# Tuning an antibody Fv against an Arthrobacter DUF397 protein

The target was a DUF397 domain-containing protein from an unclassified Arthrobacter. Its site comprised an N-terminal helix, the loop and strands that follow, and one face of the C-terminal helix.

Target sequence: MIPKTVSELQYQIAQTRISPASYSIGEFGDDRSCIVQAPDGDWETFNGERGKKLDLRRWDDEGDACVFFVGTLWAQTMQLLHKDNL

Starting Fv: VH: EVQLVESGGALVQPGRSLRLSCAASGFTLSDYNIHWVRQAPGKGLEWVSGIYGNGDIKGYADSVKGRFTISRDNAKNSLYLQVNSLRAEDTALYYCVKELSFITSTRGRESPDDYWGQGTLVTVSS VL: DIVMTQFPLSLPVTPGEPASISCRSSQSLLMLLGLNLLDWYLQKPGQSPQLLIYLVSKRASGVPDRFSGSGSGTDFTLKISRVEAEDVGVYYCMQGILPYTFGQGTRLEIK

All structures and effects here were predicted computationally and judged at the interface, not measured. Binder residues carry VH or VL, and unprefixed residues are the target's. Numbering is sequential along each chain, not an antibody scheme. Each variant was made from, and compared with, the best design so far, called the baseline.

## CDR-H3, CDR-L1 and the two helices

The first variant combined VH Y32→R, VH F102→Y and VL L33→A. VH Y32 grazed P20, VH F102 lay against R17, L80 and L81, and VL L33 rested on W74. The set was expected to weaken binding and was dropped. The tyrosine kept the backbone hydrogen bonds to R17 and S19, but VL L32 left Q12 and I13. The small alanine may have loosened CDR-L1.

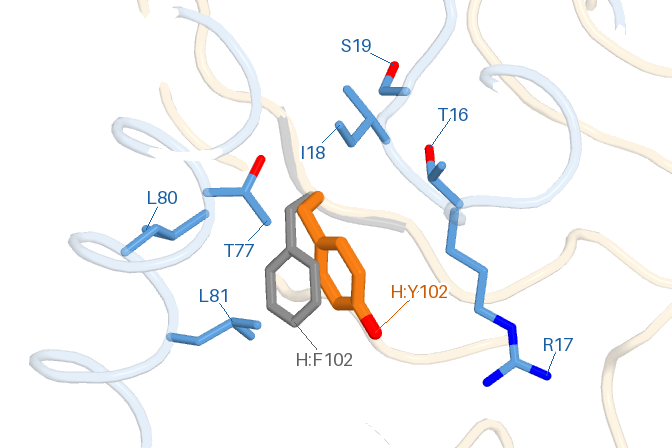
VH F102→Y near R17, L80 and L81, with the old side chain gray, the new one orange and target residues blue. Each close-up shows one of several predicted models, with close polar atoms joined by dashes; the text counts only contacts that most of the models share.

VL L32→I and VL L33→M changed one leucine touching Q12, I13 and T16 and another touching W74. For this pair, predicted binding was steady, so the baseline stood. Methionine added I18 and V70 while isoleucine lost I13, possibly an even hydrophobic trade.

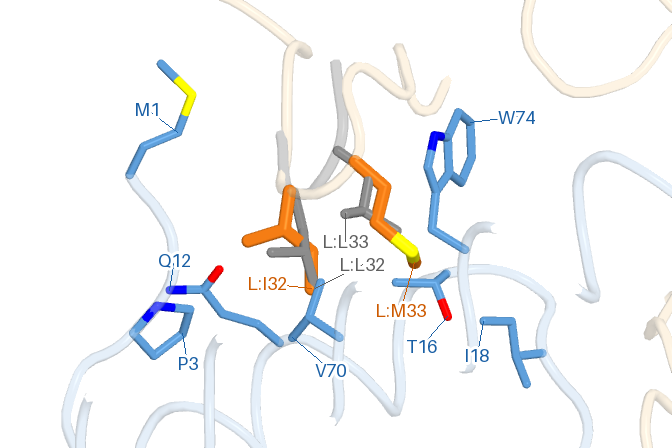
VL L32→I and VL L33→M beside Q12, T16, I18, V70 and W74.

VH R109→Q and VH S111→I replaced residues with no lasting target contact. With both in place, the modelled target was engaged better, and this became the baseline. Isoleucine settled on L80, glutamine skimmed L80 and K83, and VH T106 and VH R107 reached target D31. Covering a helix leucine with another nonpolar side chain plausibly helped.

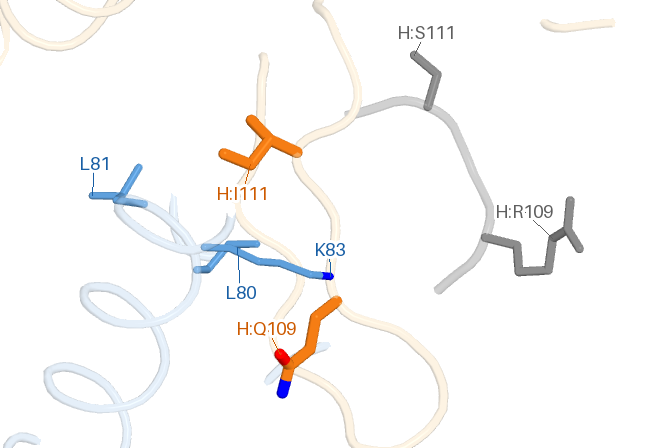
VH S111→I and VH R109→Q near L80, L81 and K83, with the old binder overlaid on the new pose.

## CDR-H2 and the surroundings of R17

Next came VH Y52→L, VH N54→D, VH F102→Y and VH E110→V. Respectively, the old residues touched A14, hydrogen-bonded to Q10, sat among R17, I18, T77 and L81, and brushed L80. These mutations were expected to improve binding and were carried forward. The aspartate kept Q10, met Y23 and hydrogen-bonded to the I25 backbone, a natural role for a carboxylate. The other three kept their partners, making VH D54 the likeliest contributor, although it was never isolated.

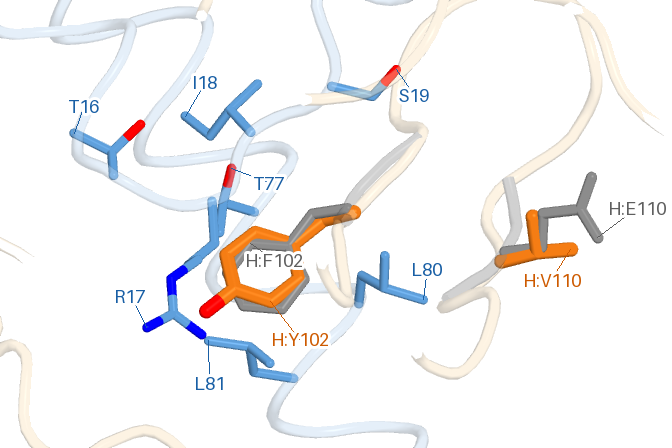
VH F102→Y and VH E110→V near R17, I18, T77, L80 and L81.

VH S105→Q enlarged a serine lightly touching A21, S22 and target D31, while VL D39→S replaced a salt-bridge partner of R17. Computed binding was lower, and neither was kept. Glutamine reached target D31 and R32, but VL S39 offered R17 only a neutral hydrogen bond. Losing the charge pair probably outweighed the added packing.

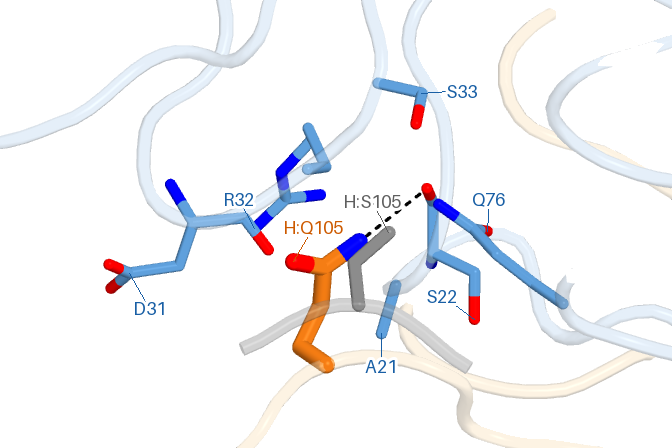
VH S105→Q near S22, target D31 and R32.

VH Y102→F, VH T106→V and VL L35→M altered the ring beside R17, a hydrogen-bond partner of the target D31 backbone, and a contact with T16. The target was predicted to be engaged about as well as by the baseline, which stayed. Phenylalanine added L80, valine lost the hydrogen bond, and methionine kept T16. The tyrosine hydroxyl seemed dispensable, though opposing effects may have cancelled.

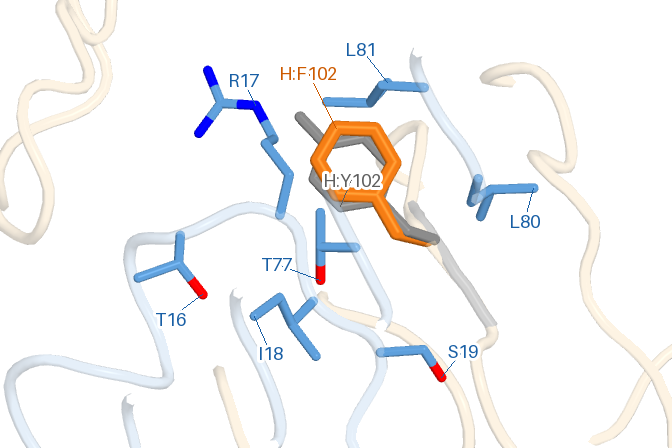
VH Y102→F among R17, I18, T77, L80 and L81.

VH D54→V replaced the partner of Q10, Y23 and I25, and VL L32→S shortened a leucine touching I2, Q12, I13 and T16. The pair was expected to weaken binding greatly and was discarded. Valine lay on P20 and Y23 without the Q10 and I25 hydrogen bonds, while serine shifted to W74. Both a polar anchor and a hydrophobic one appeared to be lost.

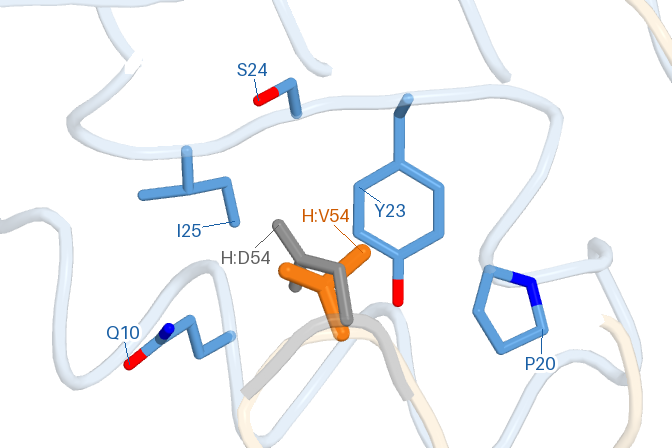
VH D54→V near Q10, P20, Y23 and I25.

VH I57→V, VH S101→I and VL G96→Y changed contacts with Y11 and S19, plus a glycine grazing Q15 and R17. Predicted binding was far lower, leaving the baseline unchanged. Valine added Q10 and A14, isoleucine stayed on S19, and tyrosine met R17, yet VH D54 lost Y23 and I25. The added bulk may have shifted the Fv, so new contacts came at the cost of more useful ones.

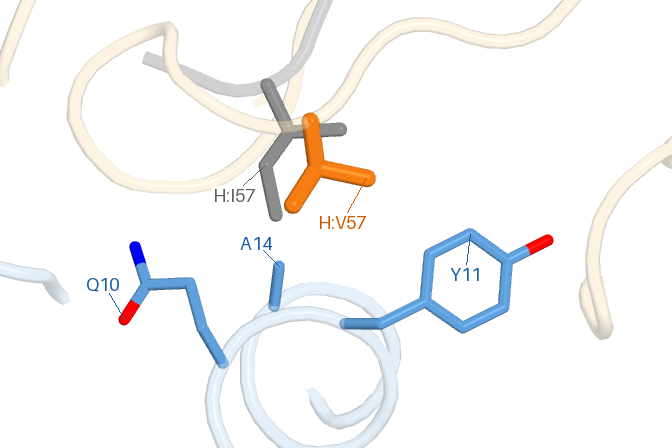
VH I57→V beside Q10, Y11 and A14.

## The central loop and its flanks

Another variant carried VH D31→I, VH I57→H, VH Y102→R and VL K58→I. The originals contacted, in order, S19 and A21, Y11, the pocket between R17 and L81, and L81 itself. Modelled engagement was far worse, and the set was rejected. No reliable pose emerged, so contacts could not explain the drop.

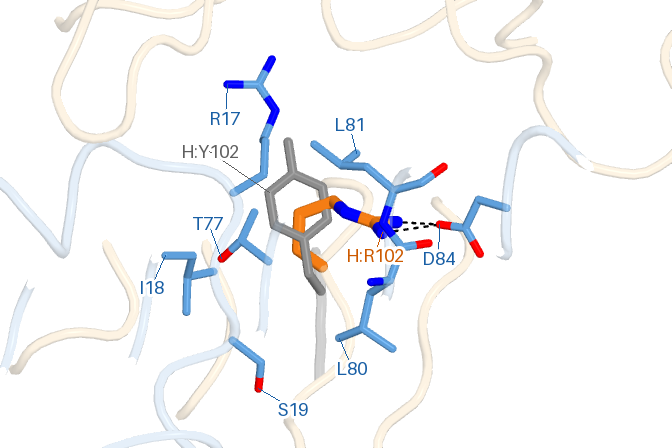
VH Y102→R with R17, I18, T77, L81 and D84.

VH S101→G and VH Y102→R changed adjacent residues, one resting on S19 and one paired with the R17 and S19 backbone. They were expected to weaken binding sharply and were not kept. Again the pose was uncertain. Arginine plausibly suited this largely nonpolar pocket poorly, especially beside the positive R17, and glycine may have loosened the loop.

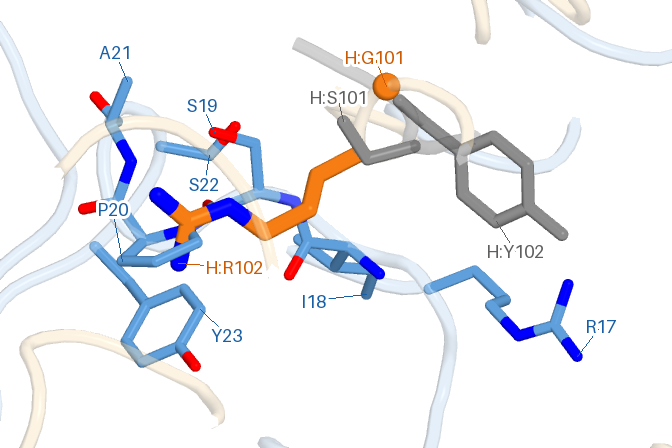
VH Y102→R and VH S101→G overlaid on the earlier pose, along R17 to Y23.

VH R107→K, VL L37→Q and VL G96→L altered a salt bridge to target D31, a contact with Q15, and the glycine near R17. For this trio, computed binding was higher, giving a new baseline. Lysine stayed against target D31, glutamine made only light contact, and leucine leaned on R17. Salt bridges from VH 107 and VH E99 disappeared, but CDR-H2 gained contacts with A14, Q15 and Y23. A snugger fit may have compensated.

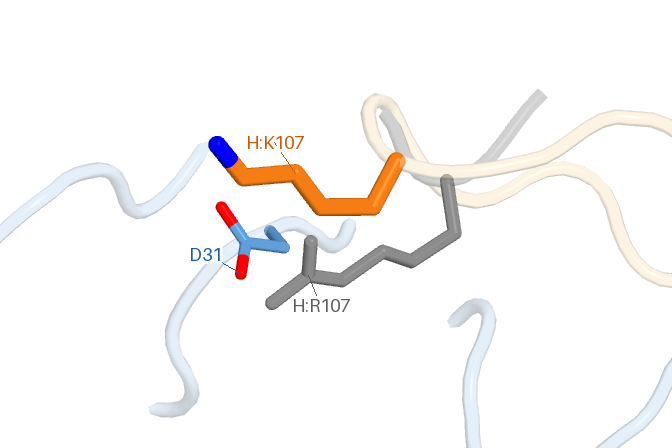
VH R107→K beside target D31.

VH I57→Y enlarged a residue on Y11 and A14, and VL I97→L changed one skimming Q15. With these in place, predicted engagement was far worse, so both were dropped. Tyrosine gained Q10 and a hydrogen bond to the Y11 backbone, but VH D54 lost Y23. The ring may have displaced CDR-H2.

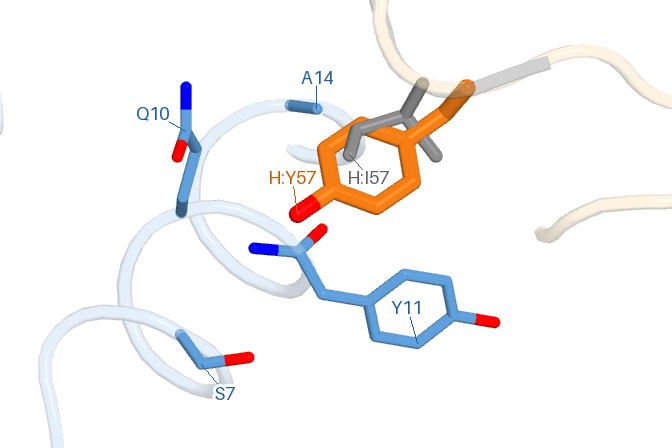
VH I57→Y near Q10, Y11 and A14.

VH I57→R and VH Y102→P replaced that same isoleucine and the tyrosine paired with R17 and S19. The combination was expected to weaken binding severely and was set aside. No dependable pose was available. Proline lacks both a backbone NH and an aromatic ring, so it could have disrupted pairing and packing together.

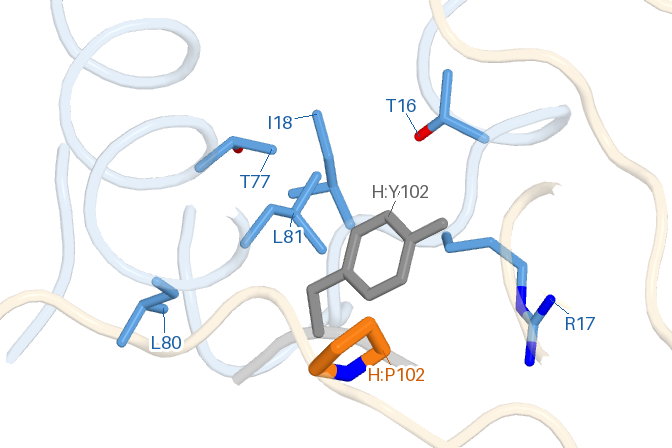
VH Y102→P with R17, I18, T77 and L81.

## Along CDR-H3 and the CDR-H2 turn

VH S105→G and VH P112→E changed a serine brushing A21, S22 and target D31, and a proline without steady contact. Predicted binding was higher, and both joined the baseline. Glycine only grazed target D31 and glutamate found no partner. VH T106 gained a hydrogen bond to target D31, while VH S101 and VH T104 lost others. The contacts gave no clear explanation, though the loop may have become less strained.

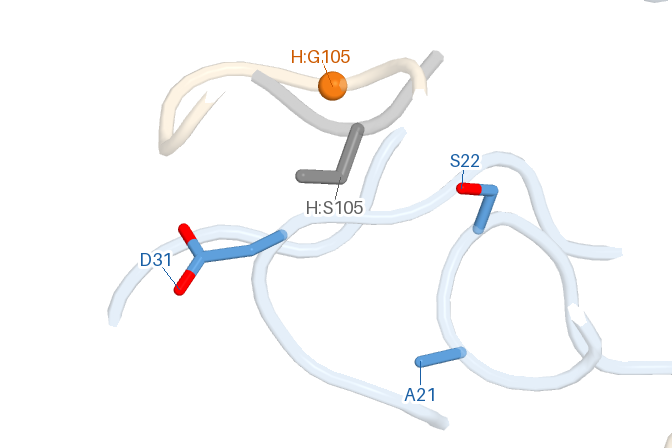
VH S105→G near A21, S22 and target D31.

VH L52→H, VH G55→M, VL L32→R and VL L55→W came together. The VH leucine touched A14 and Q15, the glycine grazed Q10, VL L32 covered a patch including I2, I13 and V70, and VL L55 met L81. The modelled target was engaged far worse, and the baseline held. Methionine and tryptophan added packing, but histidine lost Q15, arginine contacted only M1, and VH D54 lost hydrogen bonds to Q10 and Y23. Charge on a greasy patch and a crowded turn were both plausible causes.

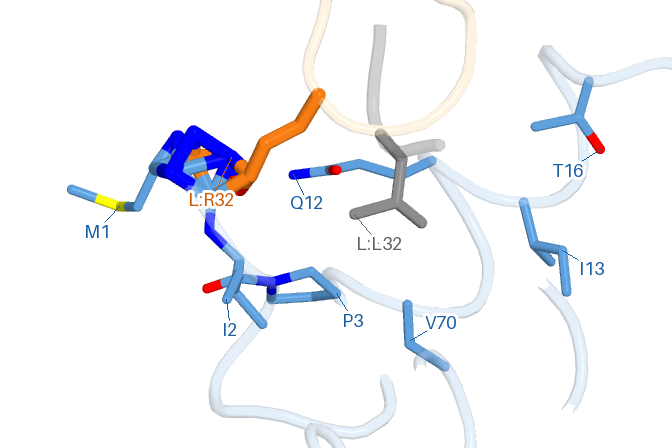
VL L32→R near M1, I2, I13 and V70.

VH D54→Y, VH G55→S, VH L100→P and VH Y102→S replaced the aspartate holding Q10, Y23 and I25, light contacts with Q10 and R17, and the pocket-filling ring. They were expected to weaken binding greatly and were discarded. VH Y54 rested only on P20, VH S55 had no lasting contact, VH P100 still grazed R17, and VH S102 kept just the S19 backbone pairing. Two anchors had probably been undermined at once.

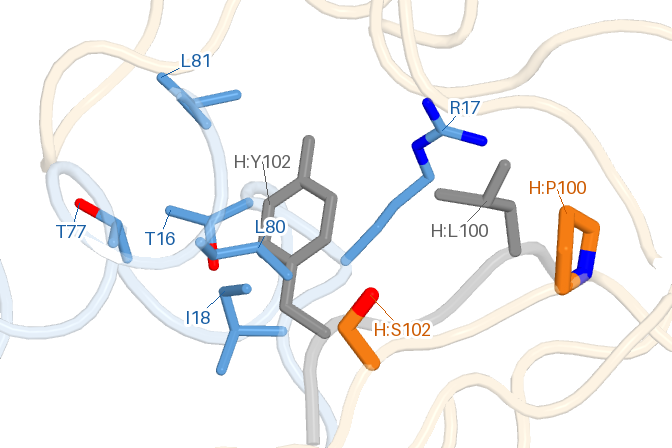
VH Y102→S and VH L100→P near R17, I18, T77 and L81.

## The whole interface

The best design was the variant that added VH S105→G and VH P112→E. In VH it also carried Y52→L, N54→D, F102→Y, R107→K, R109→Q, E110→V and S111→I, and in VL, L37→Q and G96→L. It was predicted to bind far better than the start, with a confidently modelled interface.

Final Fv: VH: EVQLVESGGALVQPGRSLRLSCAASGFTLSDYNIHWVRQAPGKGLEWVSGILGDGDIKGYADSVKGRFTISRDNAKNSLYLQVNSLRAEDTALYYCVKELSYITGTKGQVIEDDYWGQGTLVTVSS VL: DIVMTQFPLSLPVTPGEPASISCRSSQSLLMLLGLNQLDWYLQKPGQSPQLLIYLVSKRASGVPDRFSGSGSGTDFTLKISRVEAEDVGVYYCMQLILPYTFGQGTRLEIK

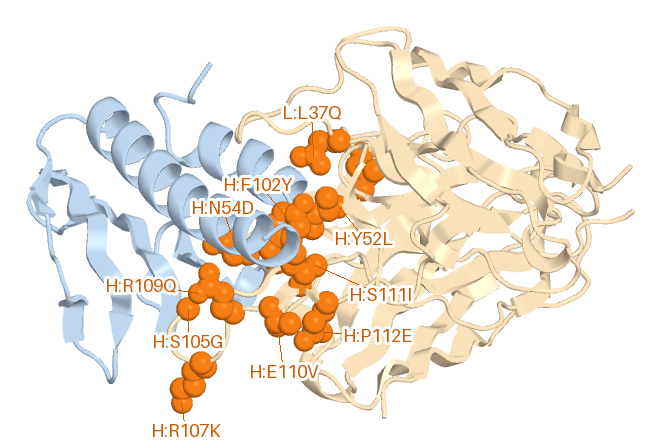
The final complex, with the target pale blue, the binder pale orange and side chains differing from the start as orange spheres.

Because mutations always came in groups, single-position preferences remained inferences. The predictions favored tyrosine or phenylalanine at VH 102, with its backbone paired to R17 and S19 and its ring against I18, T77 and L81. Around R17 they favored acidic VL D39 and aliphatic VL L96. Nonpolar side chains suited the helices: VH L52 and VH I57 near A14, VL L32 on I13, leucine or methionine at VL 33 on W74, and VH I111 on L80.

They also favored a small hydrogen-bond acceptor, VH D54, facing Q10, Y23 and I25. Every large drop with an interpretable pose lost some of its contacts. Changes to avoid were arginine, proline or serine at VH 102, polar residues at VL 32, and removing the charge at VL 39. Replacing VH I57 also looked risky, since every variant that did so was predicted to bind far worse, even when that position gained contacts.